# Substitutions in a nanobody against Vibrio TorD

Our target is the Vibrio chaperone TorD: MTFAQLNEQDTQVLLKLCGALFYYHPNQYQSAGLSSIFSNEQNLTLMPVATMLSEFRTADLEALALEYDRLFCGVEEMIAPPWGSAYLDKEAVLFGDSTVAYRHFLDRCGFELNSEQKEPEDHLGLMLMVLSMLVAHQQPQQAKELLEQHMLTWSGYFLNRFHTATQSPAFLALADVTELLLQELCVRFEAKPLTKKDYWHVTQS

Our starting nanobody, numbered sequentially like the target, is: QVQLVESGGGLVQAEGSLRLSCLVSGDTGDNGAMGWYRQAPGKQREFVARIYSDDWTIYADSVRGRFTISKDNSKKTLYLQMGSLQPEDTAVYYCRLFTKNDYWGQGTQVTVSS

This is the structural model for those sequences.
Amino acid sequence: MTFAQLNEQDTQVLLKLCGALFYYHPNQYQSAGLSSIFSNEQNLTLMPVATMLSEFRTADLEALALEYDRLFCGVEEMIAPPWGSAYLDKEAVLFGDSTVAYRHFLDRCGFELNSEQKEPEDHLGLMLMVLSMLVAHQQPQQAKELLEQHMLTWSGYFLNRFHTATQSPAFLALADVTELLLQELCVRFEAKPLTKKDYWHVTQS
Amino acid sequence: QVQLVESGGGLVQAEGSLRLSCLVSGDTGDNGAMGWYRQAPGKQREFVARIYSDDWTIYADSVRGRFTISKDNSKKTLYLQMGSLQPEDTAVYYCRLFTKNDYWGQGTQVTVSS
């Protein structure tokens, strides 16, 4: 079985899972319902997905939490910030012009914008969950626009830095699965993202 | 004390082949993913290939179909079989072990002449 053979139900489930694993702190996995998914080796059995689930199931939760903190909760010199504006906007600030454009897209899709939400909407995990909902509700034009205009313009920059920066086999597998899934969806929805300059200059290693 | 030691690099003509080895010594604890990275002069270090504990492999687009990653757990050795080598493959190649700690080798030079 390949990613091209995933039906829409499995596709939206995998998008939601990858989104949740990027977004939630490992200490939230139990309350977010993710821990039970790692223990169930059932129906969705692509080898890359099985590898990812096995890595999260066997990982030390405390080590995952420390790694998440190292990657995403540092104050400065974040190697792979998980927000689109970090890569797409010249000043590399949260809530830049790319974030505003994405918010307009979300409004056109009928998503309510929560002005009191502190997490920027262009967090990769949240965008994957939005894509999951667009797939689940059979919105192929909106899925194409999300991929083409708002996500694939920077997700490659993030994923490339992330899989180099992480020391966790679980997060590494998450990045690999997500990249393969987005490559398939790019083909499936015929997305043609423009090449954008990567403005994030923190590359220390 | 974990150490990763690469070997098998050298000078080779274009279209040639090399096999890199990475010997893992010391107590690594849990087995994790292993991979190869490379750094050409004046460029950033880039991903080449990775193998997970269950033998799932993934390759960079630039090497897919030409390179093969493999491992021999009994010899604690990671391999990279490189075929159809081109001058653009010239780089220092690094072995990496992903465990609870992050380990890198010191690298082995591969030079592909035209």
């Amino acid at each position: 079985m390949t990613f091209a053979q995933l039906n829409e139900q499995d596709t939206q489930v995998l998008l939601k899972l990858c989104g949740a694993l990027f977004y939630y702190h490992p200490n939230q996995y139990q309350s977010a319902g993710l821990s039970s998914i790692f223990s169930n080796e059932q129906n969705l059995t692509l080898m890359p997905v099985a590898t990812m689930l096995s890595e999260f199931r066997t990982a030390d939760l405390e080590a995952l939490a420390l790694e998440y903190d190292r990657l995403f909760c540092g104050v400065e010199e974040m190697i792979a910030p998980p927000w689109g504006s970090a890569y797409l906007d010249k000043e590399a600030v949260l809530f830049g012009d790319s974030t505003v454009a994405y918010r307009h897209f979300l409004d056109r899709c009928g998503f309510e914008l929560n002005s009191e939400q502190k997490e920027p909407e262009d967090h990769l995990g949240l965008m994957l969950m939005v894509l999951s909902m667009l797939v689940a509700h059979q919105q192929p034009q909106q899925a194409k626009e999300l991929l083409e205009q708002h996500m694939l313009t920077w997700s490659g920059y993030f994923l490339n830095r992330f899989h180099t920066a992480t020391q966790s086999p679980a997060f590494l597998a998450l990045a690999d699965v997500t990249e393969l899934l987005l490559q398939e969806l790019c083909v499936r929805f015929e997305a043609k993202p423009l090449t954008k300059k990567d403005y994030w200059h923190v590359t220390q290693s | 004390q974990v150490q990763l030691v690469e070997s098998g690099g050298g000078l080779v003509q274009a279209e040639g082949s090399l096999r890199l080895s990475c010997l893992v010594s010391g107590d690594t604890g849990d087995n994790g993913a292993m991979g190869w990275y490379r750094q050409a002069p004046g460029k950033q270090r880039e991903f080449v290939a990775r193998i997970y504990s269950d033998d799932w492999t993934i390759y960079a687009d630039s090497v897919r179909g030409r390179f093969t990653i493999s491992k021999d757990n009994s010899k604690k050795t990671l391999y990279l079989q490189m075929g159809s080598l081109q001058p653009e493959d010239t780089a220092v190649y690094y072995c990496r072990l992903f465990t609870k700690n992050d380990y890198w080798g010191q690298g082995t030079q591969v030079t592909v002449s035209s």

Every structure and outcome here comes from computation, not from experiment.

## Y52W and K100S

The model suggests that Y52W with K100S leaves affinity far lower than in the starting design, our reference. The binder's Tyr52, in CDR2, rests against target Thr51, Leu172 and Ala173, hydrogen-bonding to Asp176 and the helix backbone. Lys100 only grazes the target. Tryptophan is bulkier and lacks the hydroxyl, which may be why no reliable complex emerges.

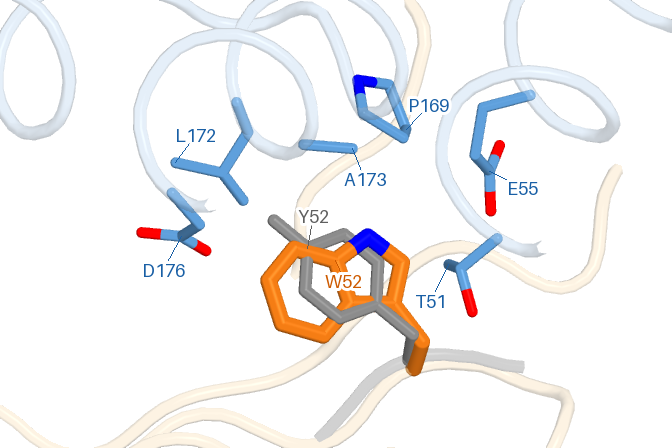
Y52W overlaid on the earlier pose near target Leu172 and Asp176, with the old side chain gray, the new one orange and target residues blue. Throughout, dashed lines are the polar contacts of just the one model drawn; the discussion ignores those that don't recur across predictions.

## Y52V, D54I and K100L

For Y52V, D54I and K100L, we'd expect much weaker binding than the reference's. Neither valine nor isoleucine can reproduce the side-chain hydrogen bonds of binder Tyr52 and Asp54, the latter with target Thr51. The mutant's placement is uncertain, so new contacts are unknown.

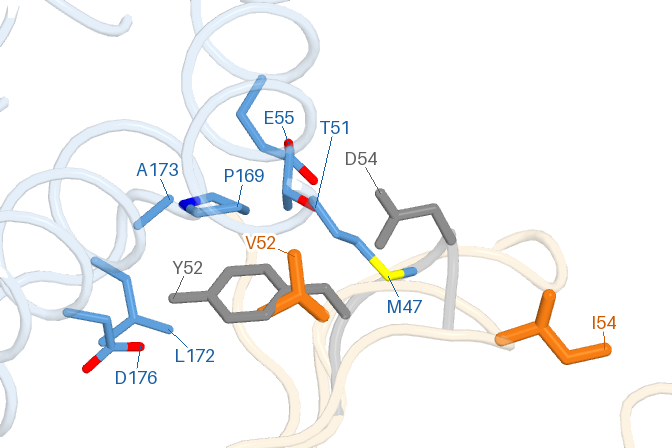
Y52V and D54I overlaid near target Thr51 and Asp176.

## R50F, D54T and T99L

With R50F, D54T and T99L, the predicted grip loosens greatly, leaving no dependable pose. Phenylalanine cannot replace binder Arg50's salt bridge to target Asp176. That is a plausible cause, although the other substitutions may contribute.

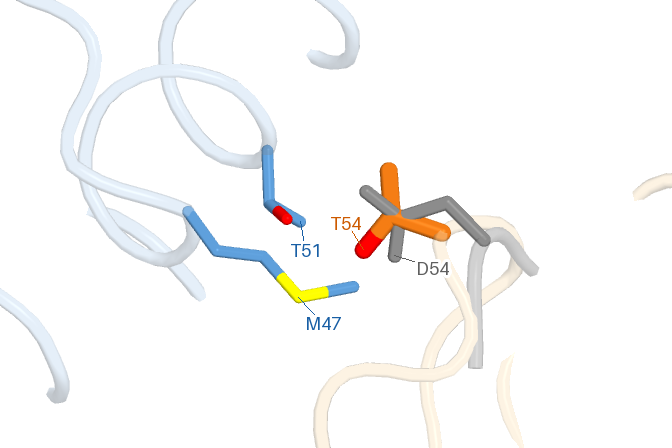
D54T overlaid near target Met47 and Thr51.

## D55G and F98I

The D55G, F98I mutant loses much of its predicted affinity. Binder Asp55 only brushes target Met47, while Phe98, in CDR3, covers target Pro169 and Leu172. Isoleucine keeps that position hydrophobic, so these contacts don't readily explain why the model cannot place the mutant.

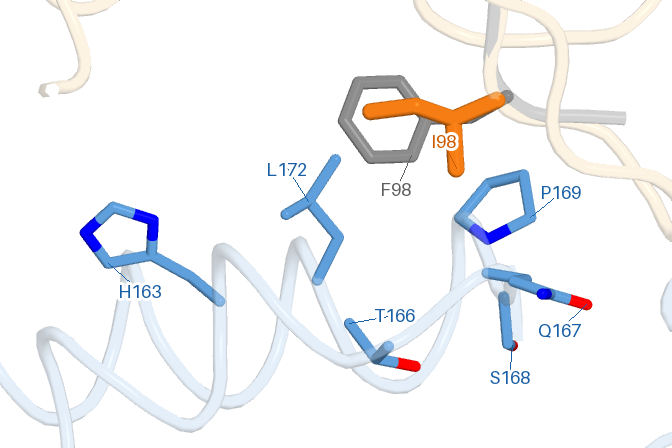
F98I overlaid near target Pro169 and Leu172.

## A33T and I58V

Relative to the reference, A33T with I58V greatly strengthens the modelled association. Binder Ala33 hardly reached target Pro169, but threonine sits against it, perhaps filling a small gap. Val58 keeps isoleucine's contact with target Asp176.

Elsewhere, binder Tyr37 gains a hydrogen bond to the target's His163 backbone, while binder Arg96 loses one to target Thr164. We can't divide the credit, and both substitutions enter our new reference.

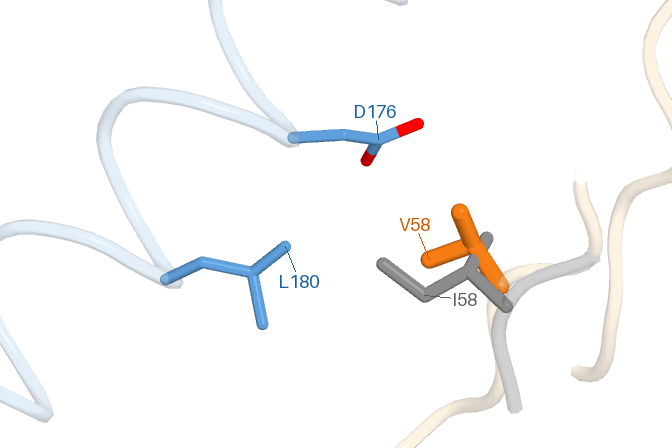
I58V beside target Asp176 and Leu180.

## D30S, T33I and Y52T

The model suggests that D30S, T33I and Y52T leave affinity far lower, with no convincing pose. Binder Asp30 had no stable contact, but Thr33 met target Pro169, and threonine at 52 is probably too short to reach tyrosine's partners.

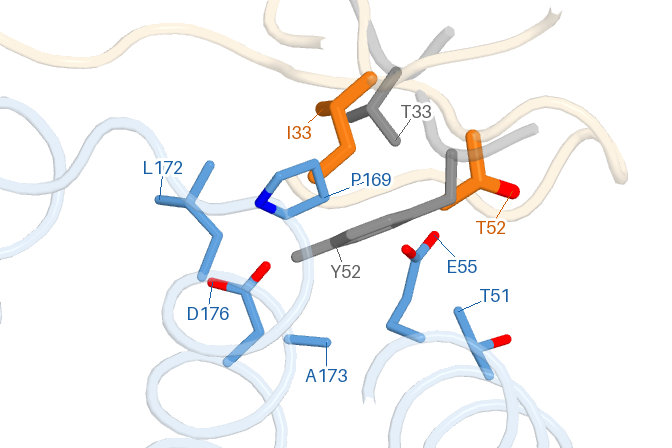
Y52T and T33I overlaid near target Pro169, Leu172 and Asp176.

## Y52F and W56S

For Y52F with W56S, we'd expect binding far weaker than the reference's. The binder gives up Tyr52's hydroxyl and Trp56's broad contact with target Met47, Pro48, Thr51, Asp176 and Leu180. Either loss could explain the unresolved placement.

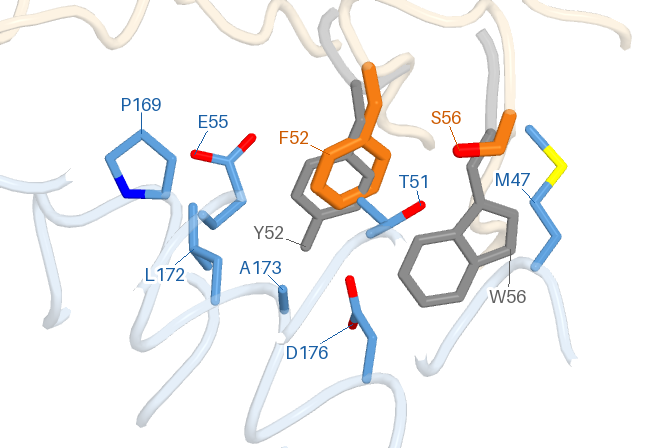
Y52F and W56S overlaid near target Met47, Thr51 and Asp176.

## T33I, D55L and D102E

With T33I, D55L and D102E, the computed grip loosens sharply. Isoleucine might crowd target Pro169, and glutamate lengthens a binder side chain already touching target Gln167. Without a trustworthy structure, these remain guesses.

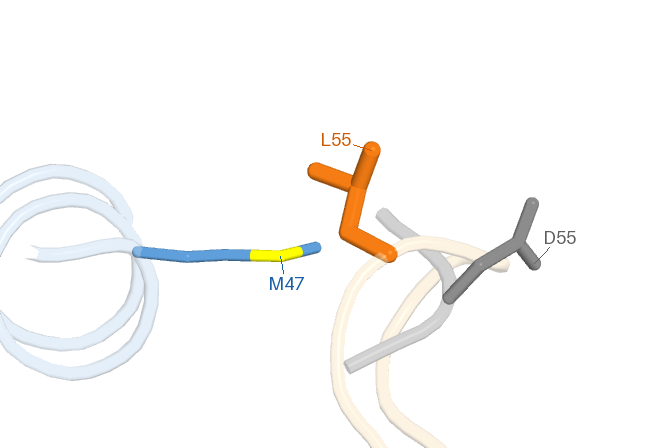
D55L overlaid near target Met47.

## R50L and V58Y

The R50L, V58Y mutant suffers a large loss of predicted affinity and finds no clear pose. Both original binder residues contact target Asp176. Leucine removes the salt bridge, as phenylalanine did, and tyrosine may overfill the space beside it.

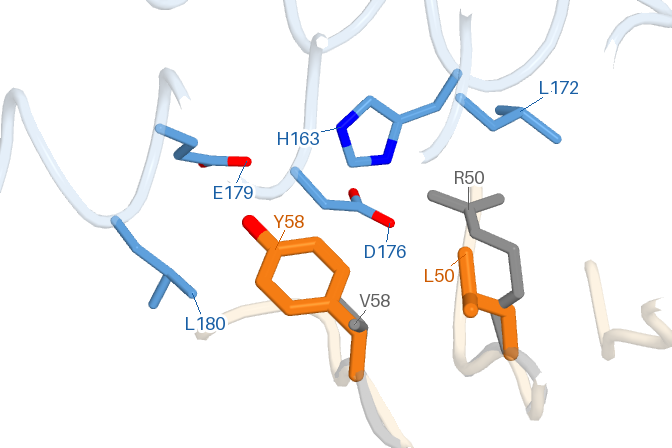
R50L and V58Y overlaid near target Leu172 and Asp176.

## D55G and F98R

Relative to the reference, D55G with F98R greatly weakens the modelled association. The pose is uncertain, but arginine would bring a charge to the greasy patch of target Pro169 and Leu172, where phenylalanine lay. Glycine's part is unclear.

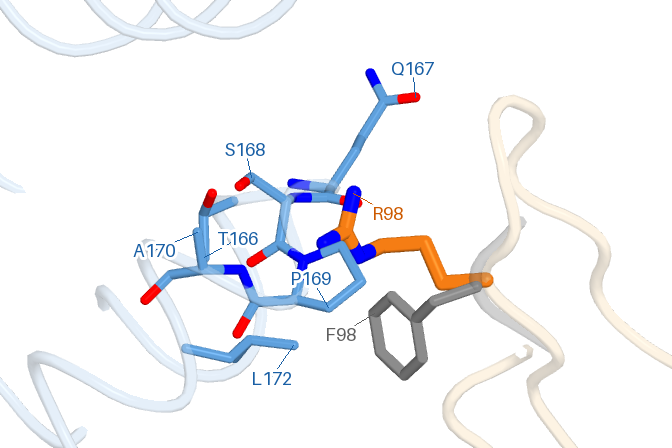
F98R overlaid near target Pro169 and Leu172.

## T33S, F98W and D102N

The model suggests that T33S, F98W and D102N leave affinity lower than before. Binder Trp98 adds a hydrogen bond to the target's Thr166 backbone, and Asn102 keeps contact with target Gln167. But binder positions 33 and 98 both let go of target Pro169, which may outweigh the new bond.

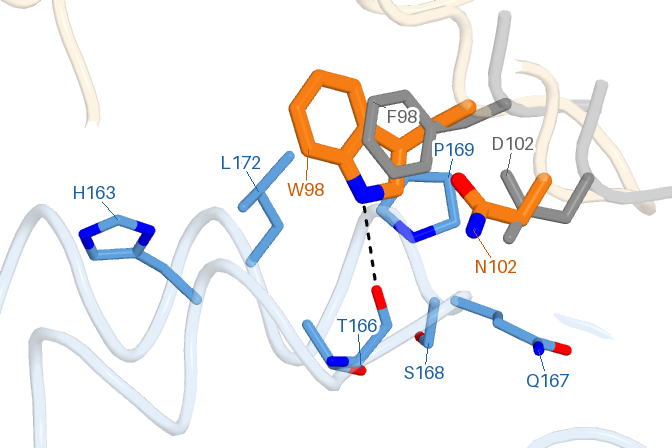
F98W and D102N beside target Thr166, Gln167 and Pro169.

## Y52M, S53N and F98L

For Y52M, S53N and F98L, we'd expect much weaker binding. Binder Ser53 only skimmed target Glu55, and leucine keeps position 98 nonpolar. Methionine cannot supply tyrosine's hydrogen bonds, making it our main suspect for the lack of a credible complex.

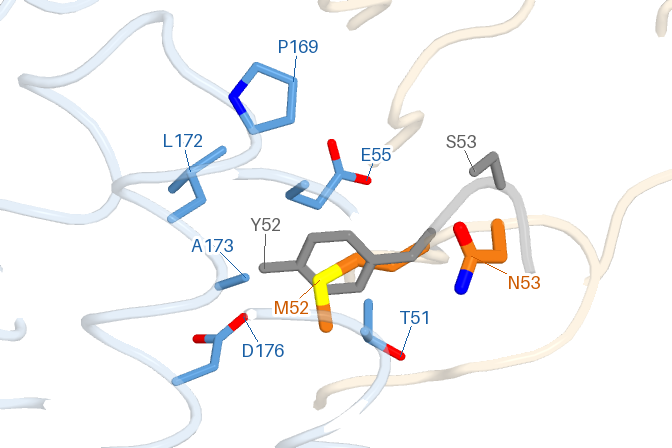
Y52M and S53N overlaid near target Glu55 and Asp176.

## D54L and F98V

With D54L and F98V, the predicted grip loosens greatly, and placement is again unreliable. Leucine forfeits binder Asp54's hydrogen bond to target Thr51, while valine offers target Pro169 and Leu172 less surface. This mutant alone can't separate the two.

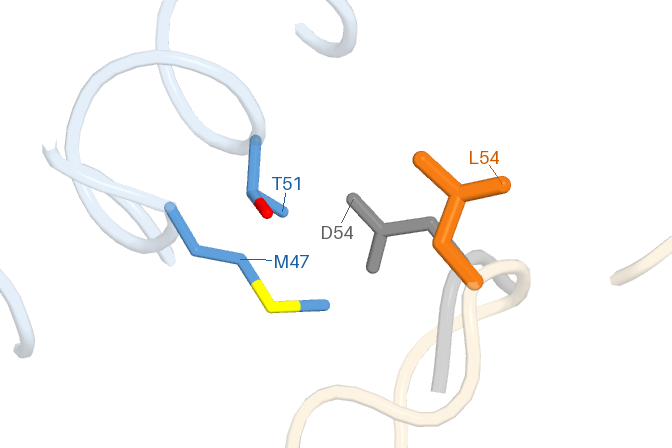
D54L overlaid near target Met47 and Thr51.

## T28V and F98V

The T28V, F98V mutant gains predicted affinity and becomes our reference. Binder position 28 makes no lasting contact before or after, and Val98 still meets target Pro169 and Leu172. Binder Asp61 and Arg96 gain hydrogen bonds to target Gln183 and the His163 backbone, respectively, though binder Thr33 slips off Pro169.

So valine can serve at 98, which points to D54L as the likelier problem in the previous mutant.

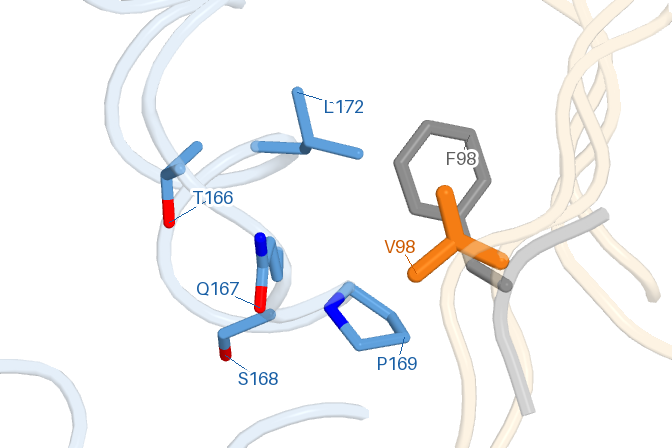
F98V beside target Pro169 and Leu172.

## D55G, W56M and T99S

Relative to the reference, D55G, W56M and T99S strengthen the modelled association, and all three carry forward. Binder Met56 keeps target Met47, Pro48 and Thr51 but releases Asp176 and Leu180. Binder positions 55 and 99 remain peripheral.

Meanwhile, binder Arg50 gains a hydrogen bond to target His163 and binder Tyr52 reaches target Glu55, though the bond to Gln183 disappears. Perhaps CDR2 settles differently.

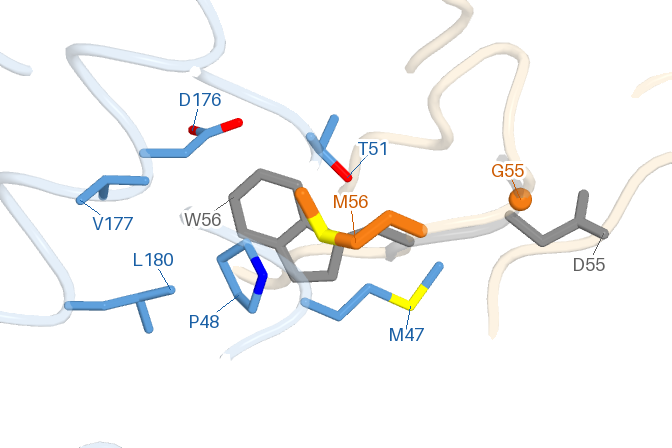
W56M and D55G beside target Met47, Pro48 and Thr51.

## N31D and M56W

The model suggests that N31D with M56W leaves affinity about where it was, so the reference stays. Binder position 31 has no consistent contact either way. Binder Trp56 extends to target Asp176, Val177 and Leu180, while binder Tyr52 loses target Glu55. More contact at 56 apparently brings no net benefit.

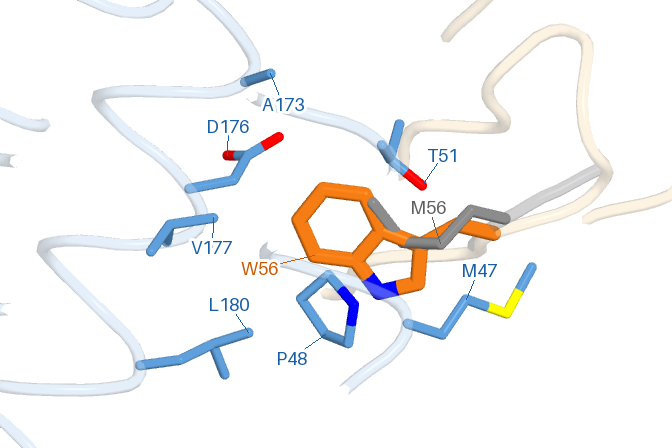
M56W beside target Met47, Val177 and Leu180.

## What this target wants

Our best design carries T28V, A33T, D55G, W56M, I58V, F98V and T99S, and is predicted to bind far better than the start, with a confidently modelled interface.

Its sequence is: QVQLVESGGGLVQAEGSLRLSCLVSGDVGDNGTMGWYRQAPGKQREFVARIYSDGMTVYADSVRGRFTISKDNSKKTLYLQMGSLQPEDTAVYYCRLVSKNDYWGQGTQVTVSS

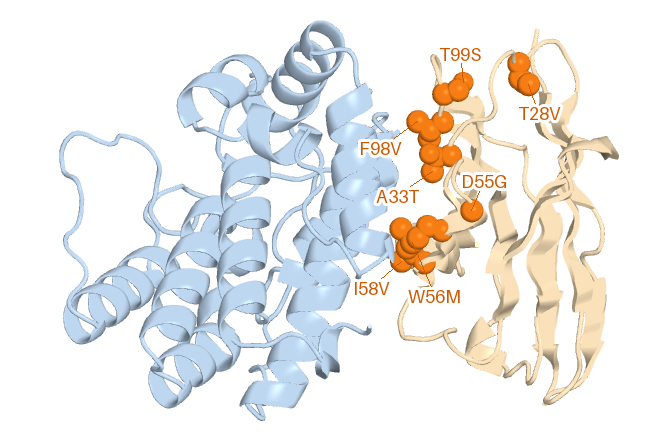
The final complex, with the target pale blue, the binder pale orange and substituted side chains as orange spheres.

The predictions favor keeping a polar core in the binder's CDR2: Arg50 and Tyr52 engaging target Asp176, and Asp54 hydrogen-bonding to target Thr51. Every mutant that alters this core fares far worse, though always with other substitutions present.

Around that core, they favor modest side chains on the binder: Thr33 and Val98 at target Pro169, and Val58 beside target Asp176. Binder position 56 accepts methionine or tryptophan against target Met47 and Pro48. The binder's Tyr37 and Arg96 supply hydrogen bonds to the target backbone around His163.

The predictions argue against stripping the core's charges or hydroxyl and, more tentatively, against serine at 56, arginine at 98 or isoleucine at 33. Hydrophobicity alone is no guarantee at 98, since the isoleucine, leucine and tryptophan mutants all fall behind.